Mutating an antibody Fv against pyruvate carboxylase subunit B

The target was pyruvate carboxylase subunit B from Geoglobus acetivorans, possibly just one domain of it: MSVYHDLKKSLEKYFEDVREGGFSYKRIEWELDNLIYPYIGNFLATGDISRDEARELFRYCEERLKEFREDL

The starting Fv, numbered sequentially along each chain, was: VH: QVQLVQSGAEVKKPGASVKVSCKASGYTSDIDNLNWVRQAPGQGLEWMGWIFTGDGNTNYAQKVQGRVTMTADTSTSTAYMDLRSLRSDDTAVYYCARVYVDPSADPPIKMDVWGQGTTVTVSS VL: DIVMTQTPLSLSVTPGQPASISCKSSQSLVNSDGISMLYWYLQKPGQPPQLLIYEASNRESGVPDRFSGSGSGTDFTLKISRVEAEDVGIYYCMQHLQKTITFGQGTKVEIK

Predicted structure:
């Protein structure tokens, strides 16, 4: 089981949990910027994931974050 | 403006311990891969290890394994390097430096921000 | 441990002339993305090291374009096209392939 796959599953679980918990866009954005992205970055820095894998995980998170946008 | 600010100079006797602090400011995140690098007088740079402040995981250079402990206090954005059983050849300037990964579409890995250094002198 | 070897260890340069520093690693620095994880630093007298080149050939923001890095795998070169007085100091190569970091011995650059 790759580190990338484990991270992806953890992120899928994270977004399920915050959706069920009714978290705001602003709160989720904060957690991405301050907790999740630094963790993904560290796995890249240690060589546990590739740059392409890190890029895909960052993209996934940004796309999921858009789903919480509340303009109404 | 990202900055790493280190604690002041220390003078120690052989057998003592020293604890150097490194405080981060100007970050959007309190979680870093933070490295410690030392430089003895007239010598080159020697990597001592890193700590990932987010989970406390560490990786120490073999030369200092068993004598060094790196810790972090995320509530104060401060990392610490504790070196025990000091010897005269531990006399050096000690630097902290972050390894940074930009989460942008091209995430380069670089050790870009360094503290100003902390002089530790070990003498009888 | 990955050993980093710099040559020369000392270099005396006439102002305005080029300088070249070699760095060789004991094993390939190419990561799984095909990127050489090799870095160049300048330590000016009395200062902490400053990043010049990251990932073999990329110039850090604010670094003059007279600095360039080249090479891949195990053989790397830092070039200064026209050495200026402010370039005096000790140059280090560094590897960060995976979880450990290793520096070269340093190359002292002086103006003669």
């Amino acid at each position: 089981m790759s580190v990338y796959h484990d991270l992806k599953k953890s992120l899928e679980k994270y977004f399920e949990d915050v959706r069920e918990g009714g978290f705001s866009y602003k709160r989720i954005e904060w957690e991405l910027d301050n907790l999740i992205y630094p963790y993904i970055g560290n796995f890249l820095a240690t060589g546990d994931i590739s740059r392409d894998e890190a890029r895909e995980l960052f993209r996934y998170c940004e796309e999921r974050l858009k789903e919480f946008r509340e303009d109404l | 403006q990202v900055q790493l600010v280190q604690s002041g100079a220390e003078v120690k006797k052989p057998g003592a311990s020293v604890k150097v602090s490194c405080k981060a400011s100007g970050y959007t995140s309190d979680i870093d891969n933070l490295n410690w690098v030392r430089q003895a007088p007239g010598q080159g740079l020697e990597w001592m290890g890193w700590i990932f402040t987010g989970d406390g995981n560490t990786n120490y250079a073999q030369k200092v394994q068993g004598r060094v402990t790196m810790t972090a206090d995320t509530s104060t954005s401060t990392a610490y390097m504790d070196l025990r059983s000091l010897r005269s050849d531990d006399t050096a300037v000690y630097y902290c430096a972050r390894v940074y990964v930009d989460p942008s579409a091209d995430p380069p890995i670089k050790m870009d921000v360094w503290g100003q250094g902390t002089t530790v002198t070990v003498s009888s | 441990d990955i050993v980093m070897t710099q040559t020369p260890l000392s270099l005396s340069v006439t102002p305005g002339q080029p300088a070249s520093i070699s760095c060789k690693s004991s094993q390939s620095l190419v990561n799984s993305d095909g990127i050489s994880m090799l870095y160049w630093y300048l330590q000016k007298p009395g200062q902490p090291p400053q990043l010049l080149i990251y990932e073999a050939s990329n110039r850090e923001s604010g670094v003059p374009d007279r600095f360039s890095g080249s090479g891949s795998g195990t053989d790397f070169t830092l070039k200064i096209s026209r050495v200026e007085a402010e370039d005096v100091g000790i140059y280090y190569c560094m590897q960060h392939l995976q979880k450990t970091i290793t520096f070269g011995q340093g190359t002292k650059v002086e103006i003669k």

All structures and binding outcomes here are predictions from modeled interfaces, not measurements.

Heavy P103T, in CDR-H3, was predicted to bind much worse than the starting design. The proline had rested against the target's Tyr37 and Phe58, and with threonine the complex could not be modeled reliably. A rigid, nonpolar ring probably suited those aromatics and helped shape the loop.

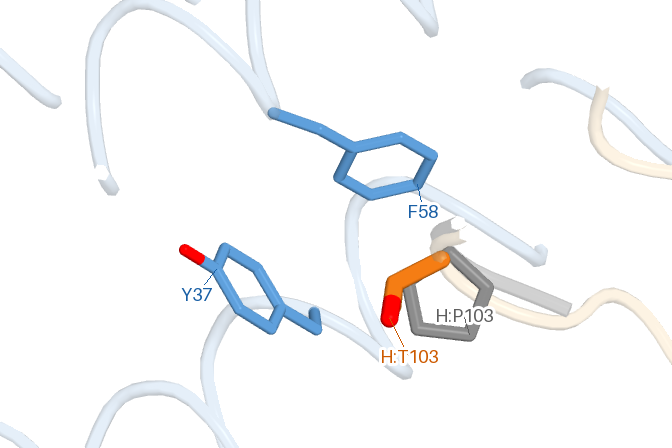
Heavy P103T near target Tyr37 and Phe58, with the old side chain gray, the new one orange and target residues blue. In every panel, a dashed line is a polar contact in that particular model; the discussion ignores those that don't recur across predictions.

Heavy V101I, in CDR-H3, was expected to be a weaker binder than the starting design. Valine had sat against target Gly41, where the absence of a side chain lets a partner approach the helix closely. Isoleucine may have been too long, though its pose was too uncertain to tell.

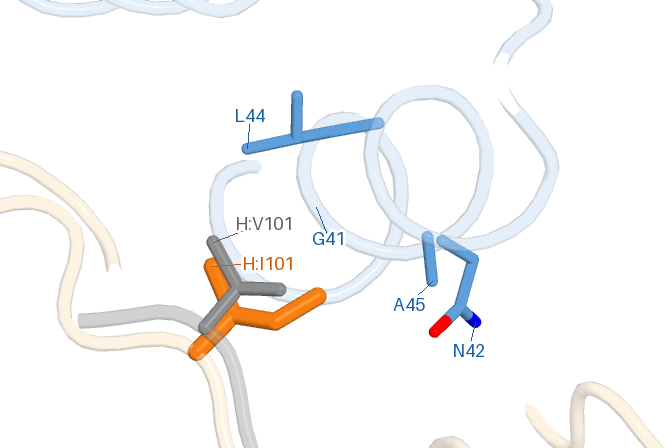
Heavy V101I near target Gly41, Asn42, Leu44 and Ala45.

With heavy P107D, the Fv was predicted to bind worse. This CDR-H3 proline had contacted the target's Leu44, Arg51 and Phe58, while its backbone hydrogen-bonded to Arg51. The mutant gave no dependable pose, but I suspect that a carboxylate was a poor fit for so hydrophobic a patch, even beside an arginine.

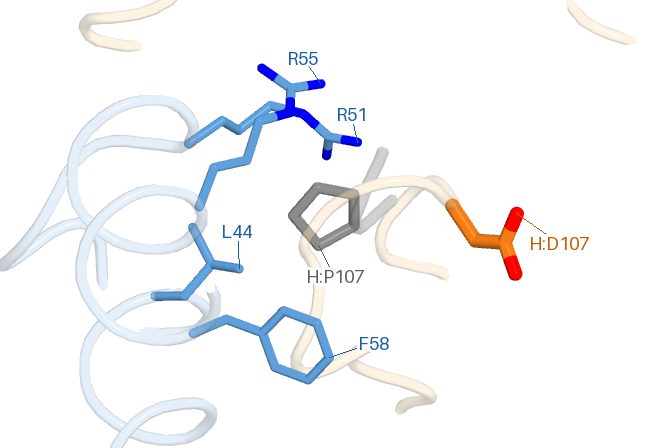
Heavy P107D near target Leu44, Arg51, Arg55 and Phe58.

Heavy I109Y, also in CDR-H3, was expected to make a far weaker binder. Isoleucine had covered target Leu44 and Ala45. Tyrosine's large ring may not have fitted there, although no trustworthy model emerged to show it. The starting Fv remained the best design so far.

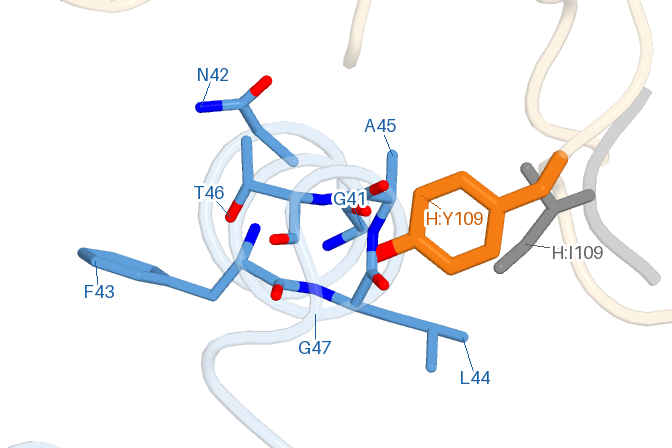
Heavy I109Y laid onto the earlier design's pose, beside target residues Gly41 through Gly47.

The mutant combining heavy G54S and heavy P107L was predicted to bind better, and both mutations were carried forward. In CDR-H2, Gly54 had made a backbone hydrogen bond to target Tyr39, whereas serine only grazed Tyr39 and Asn42. Leucine kept the proline's contacts and also reached target Ala54. Meanwhile, heavy Asp32 replaced heavy Asn33 as the hydrogen-bonding partner of target Asn42, and heavy Ile31 left target Leu35 and Pro38. Fuller hydrophobic packing by leucine is a plausible explanation, but neither mutation could be credited alone.

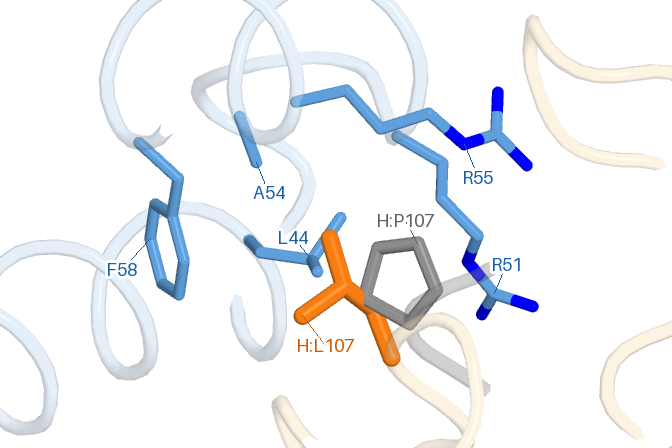
Heavy P107L near target Leu44, Arg51, Ala54, Arg55 and Phe58.

Heavy S29Y with light E55D was expected to be a weaker binder than that double mutant. Ser29, in CDR-H1, had touched target Asn34, but tyrosine found no stable contact. In CDR-L2, the shorter aspartate lost the salt bridge that glutamate had made to target Arg51, presumably for lack of reach. Light Asp33 also lost its hydrogen bond to the target's Asp52 backbone. Either mutation could have been responsible.

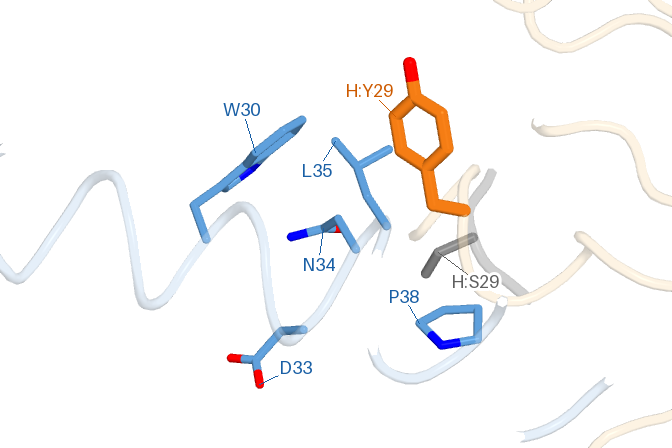
Heavy S29Y near target Trp30, Asp33, Asn34, Leu35 and Pro38.

On the background carrying heavy Ser54 and Leu107, heavy V101I was predicted to bind worse. Isoleucine kept valine's contact with target Gly41 and added Leu44. The contacts alone did not explain the decline, though crowding could have.

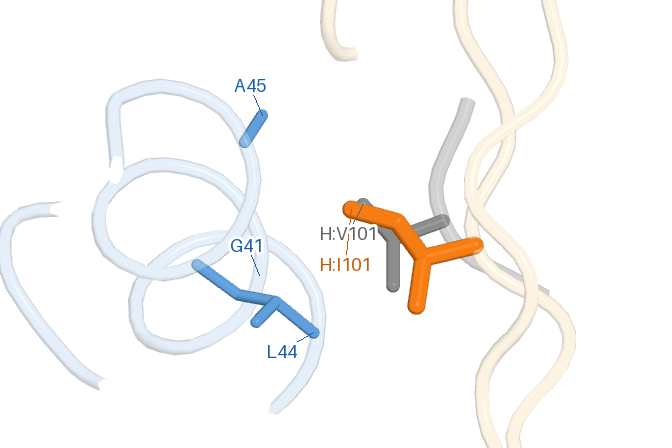
Heavy V101I near target Gly41, Leu44 and Ala45.

Heavy D32N, in CDR-H1, was expected to be a stronger binder and became the best design so far. Asparagine retained the aspartate's hydrogen bond to target Asn42, while also packing against Pro38 and hydrogen-bonding to its backbone. An amide can donate a hydrogen to a backbone carbonyl, which a charged carboxylate cannot. That probably outweighed the loss of heavy Ser29's contact with target Asn34.

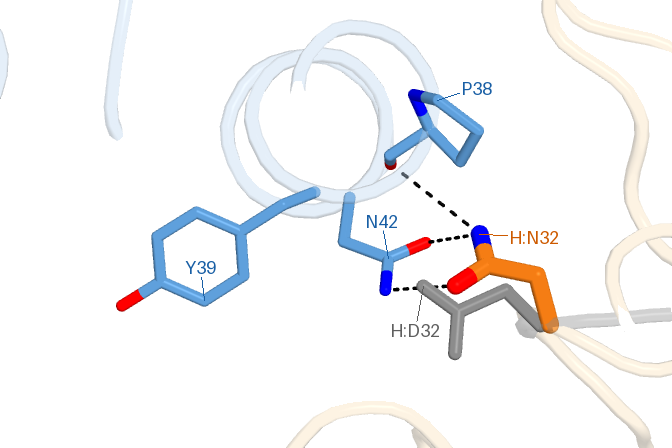
Heavy D32N near target Pro38, Tyr39 and Asn42.

Added to the design with heavy Asn32, heavy V101I was predicted to bind much worse. Isoleucine spread from target Gly41 onto Leu44 and Ala45, and heavy Ser54 gained a hydrogen bond to target Asn42. However, heavy Ile109 lost Ala45 and heavy Asn32 stopped packing against Pro38. The extra bulk seemed to unseat other parts of the interface.

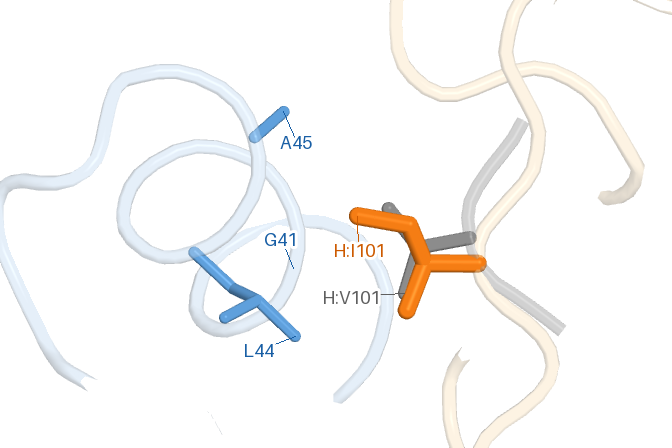
Heavy V101I beside target Gly41, Leu44 and Ala45.

A far weaker binder was expected from heavy N32V. Valine still touched target Pro38 but could not reproduce asparagine's hydrogen bonds to that residue's backbone and to Asn42. Light Asp33's bond to the target's Asp52 backbone also went. Packing alone appeared insufficient at heavy position 32.

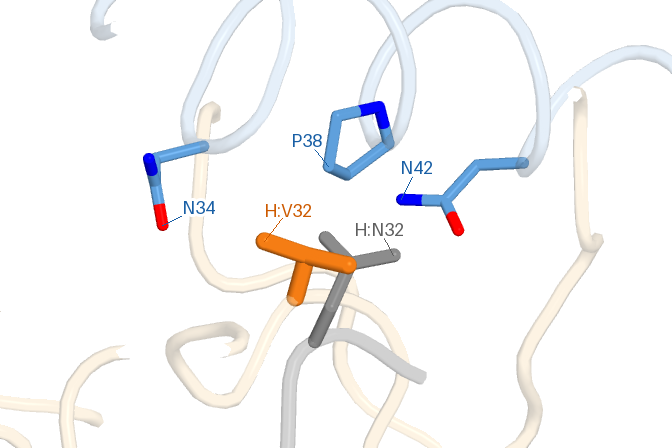
Heavy N32V near target Asn34, Pro38 and Asn42.

Heavy V101I together with heavy P108G was predicted to bind much worse than the best design so far. Isoleucine again extended beyond target Gly41 to Leu44 and Ala45, while position 108 only brushed target Arg51 as either proline or glycine. Heavy Asn32 lost its packing on Pro38, and heavy Leu107 lost Ala54. Glycine may have loosened CDR-H3, but V101I alone had already caused a large predicted drop.

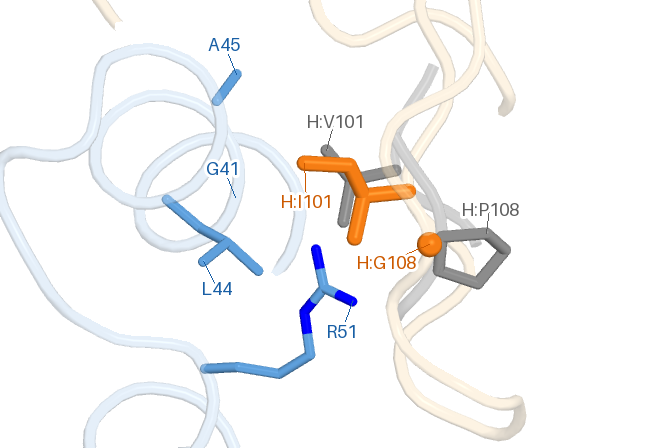
Heavy V101I and P108G near target Gly41, Leu44, Ala45 and Arg51.

Heavy L107W was expected to be a stronger binder and was carried forward. Tryptophan kept leucine's contacts with the target's Leu44, Arg51, Ala54 and Phe58, along with the backbone hydrogen bond to Arg51. It gave up Arg55 but reached Tyr37 and Ile40, and heavy Pro103 regained contact with Tyr37. The broad indole probably filled this largely hydrophobic site between helices more completely.

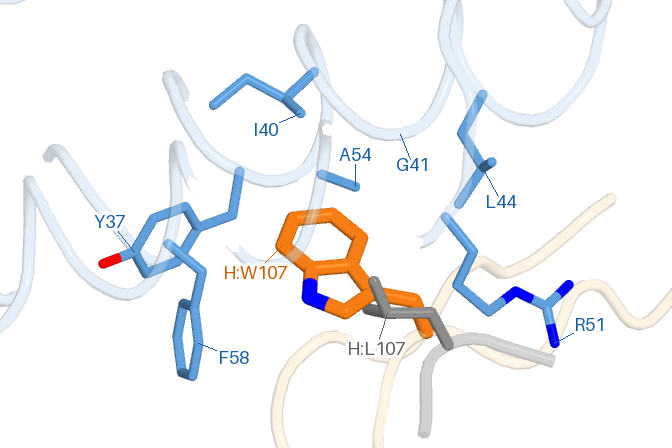
Heavy L107W among target Tyr37, Ile40, Gly41, Leu44, Arg51, Ala54 and Phe58.

Pairing heavy D106H with light S32A gave a mutant predicted to bind worse than the tryptophan design. In CDR-H3, aspartate's salt bridge to target Arg55 gave way to a backbone hydrogen bond, and heavy Trp107 picked up contact with that arginine. Light position 32, in CDR-L1, stayed at the fringe of target Ser50. The lost charge pair was the likelier cause, although the mutations were not tested separately.

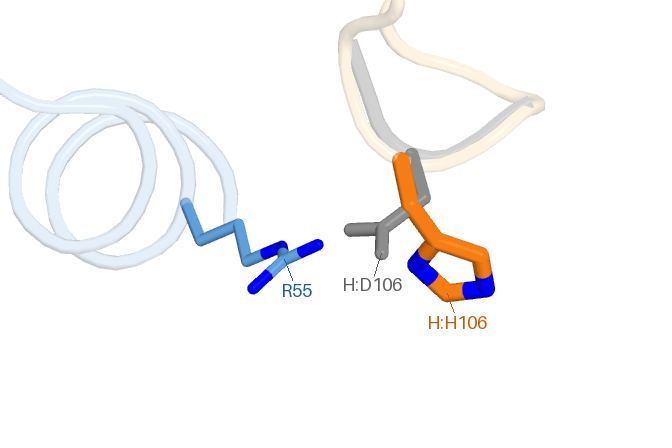
Heavy D106H near target Arg55.

Heavy N32L with heavy W107P was expected to be a much weaker binder. Leucine touched target Pro38 but lacked asparagine's hydrogen bonds. Proline kept target Leu44, Arg51 and Phe58 while giving up Tyr37, Ile40 and Ala54. Both losses probably mattered, and a new salt bridge from heavy Asp106 to target Arg51 did not make up for them.

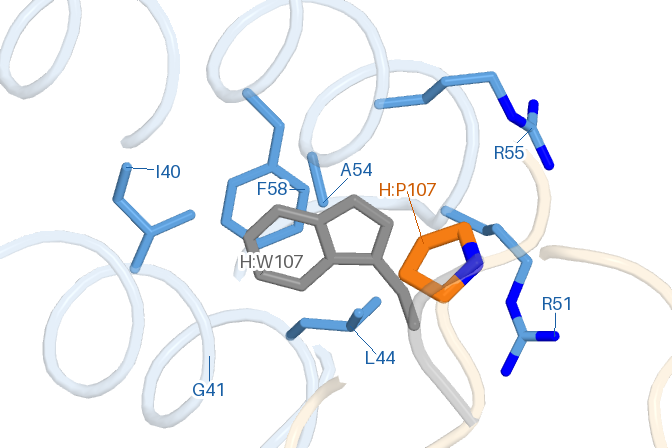
Heavy W107P near target Ile40, Gly41, Leu44, Arg51, Ala54, Arg55 and Phe58.

Heavy Y27L, in CDR-H1, was predicted to bind about as well as the best design so far and was not retained. Both side chains only skimmed target Asn34, so there was probably little to gain or lose.

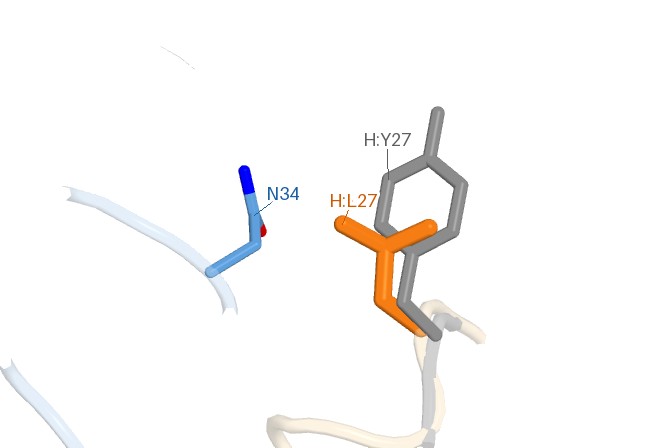
Heavy Y27L near target Asn34.

With heavy I109P, the Fv was predicted to bind far worse. Proline abandoned isoleucine's contacts with target Leu44 and Ala45 and merely grazed Arg51, while heavy Asn32 lost its packing on Pro38. The ring probably lacked the reach to cover that patch and may have distorted the loop.

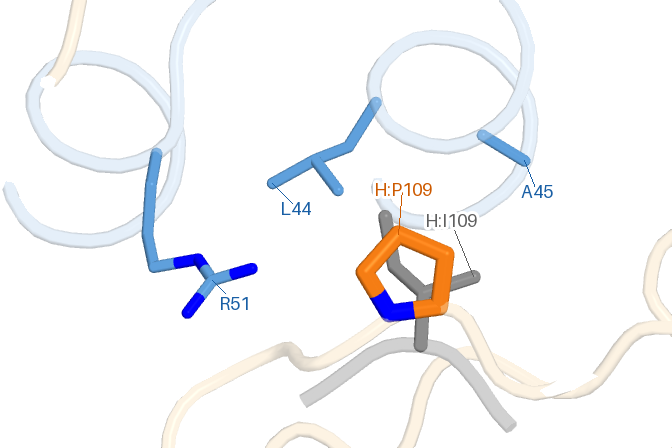
Heavy I109P near target Leu44, Ala45 and Arg51.

The best design overall carried heavy D32N, G54S and P107W, the last reached by way of leucine. It had a confidently modeled interface and was predicted to bind much better than the starting Fv: VH: QVQLVQSGAEVKKPGASVKVSCKASGYTSDINNLNWVRQAPGQGLEWMGWIFTSDGNTNYAQKVQGRVTMTADTSTSTAYMDLRSLRSDDTAVYYCARVYVDPSADWPIKMDVWGQGTTVTVSS VL: DIVMTQTPLSLSVTPGQPASISCKSSQSLVNSDGISMLYWYLQKPGQPPQLLIYEASNRESGVPDRFSGSGSGTDFTLKISRVEAEDVGIYYCMQHLQKTITFGQGTKVEIK

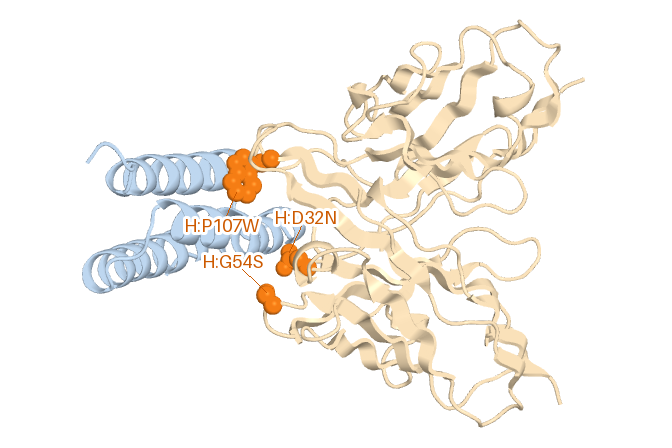
The whole final complex, with the target pale blue, the binder pale orange and side chains that differ from the start as orange spheres.

The predictions favored a hydrophobic center built from heavy CDR-H3. Position 107 did best with tryptophan, spanning the target's Tyr37, Ile40, Leu44, Arg51, Ala54 and Phe58. Around it, they favored heavy Pro103 against Tyr37 and Phe58, a compact heavy Val101 over Gly41, and heavy Ile109 across Leu44 and Ala45. Heavy Trp50 and Phe52 and light Lys99 met target Thr46, and light Asp33 and Ile35 flanked Arg51, but these were never varied.

At the polar edge, the predictions favored an amide at heavy 32, able to bond to the target's Pro38 backbone and Asn42. Less certainly, they favored keeping heavy Asp106 and light Glu55 as acidic partners for Arg55 and Arg51. On the heavy chain, they argued against extra bulk at 101, threonine at 103, aspartate at 107, tyrosine or proline at 109, and a purely hydrophobic side chain at 32.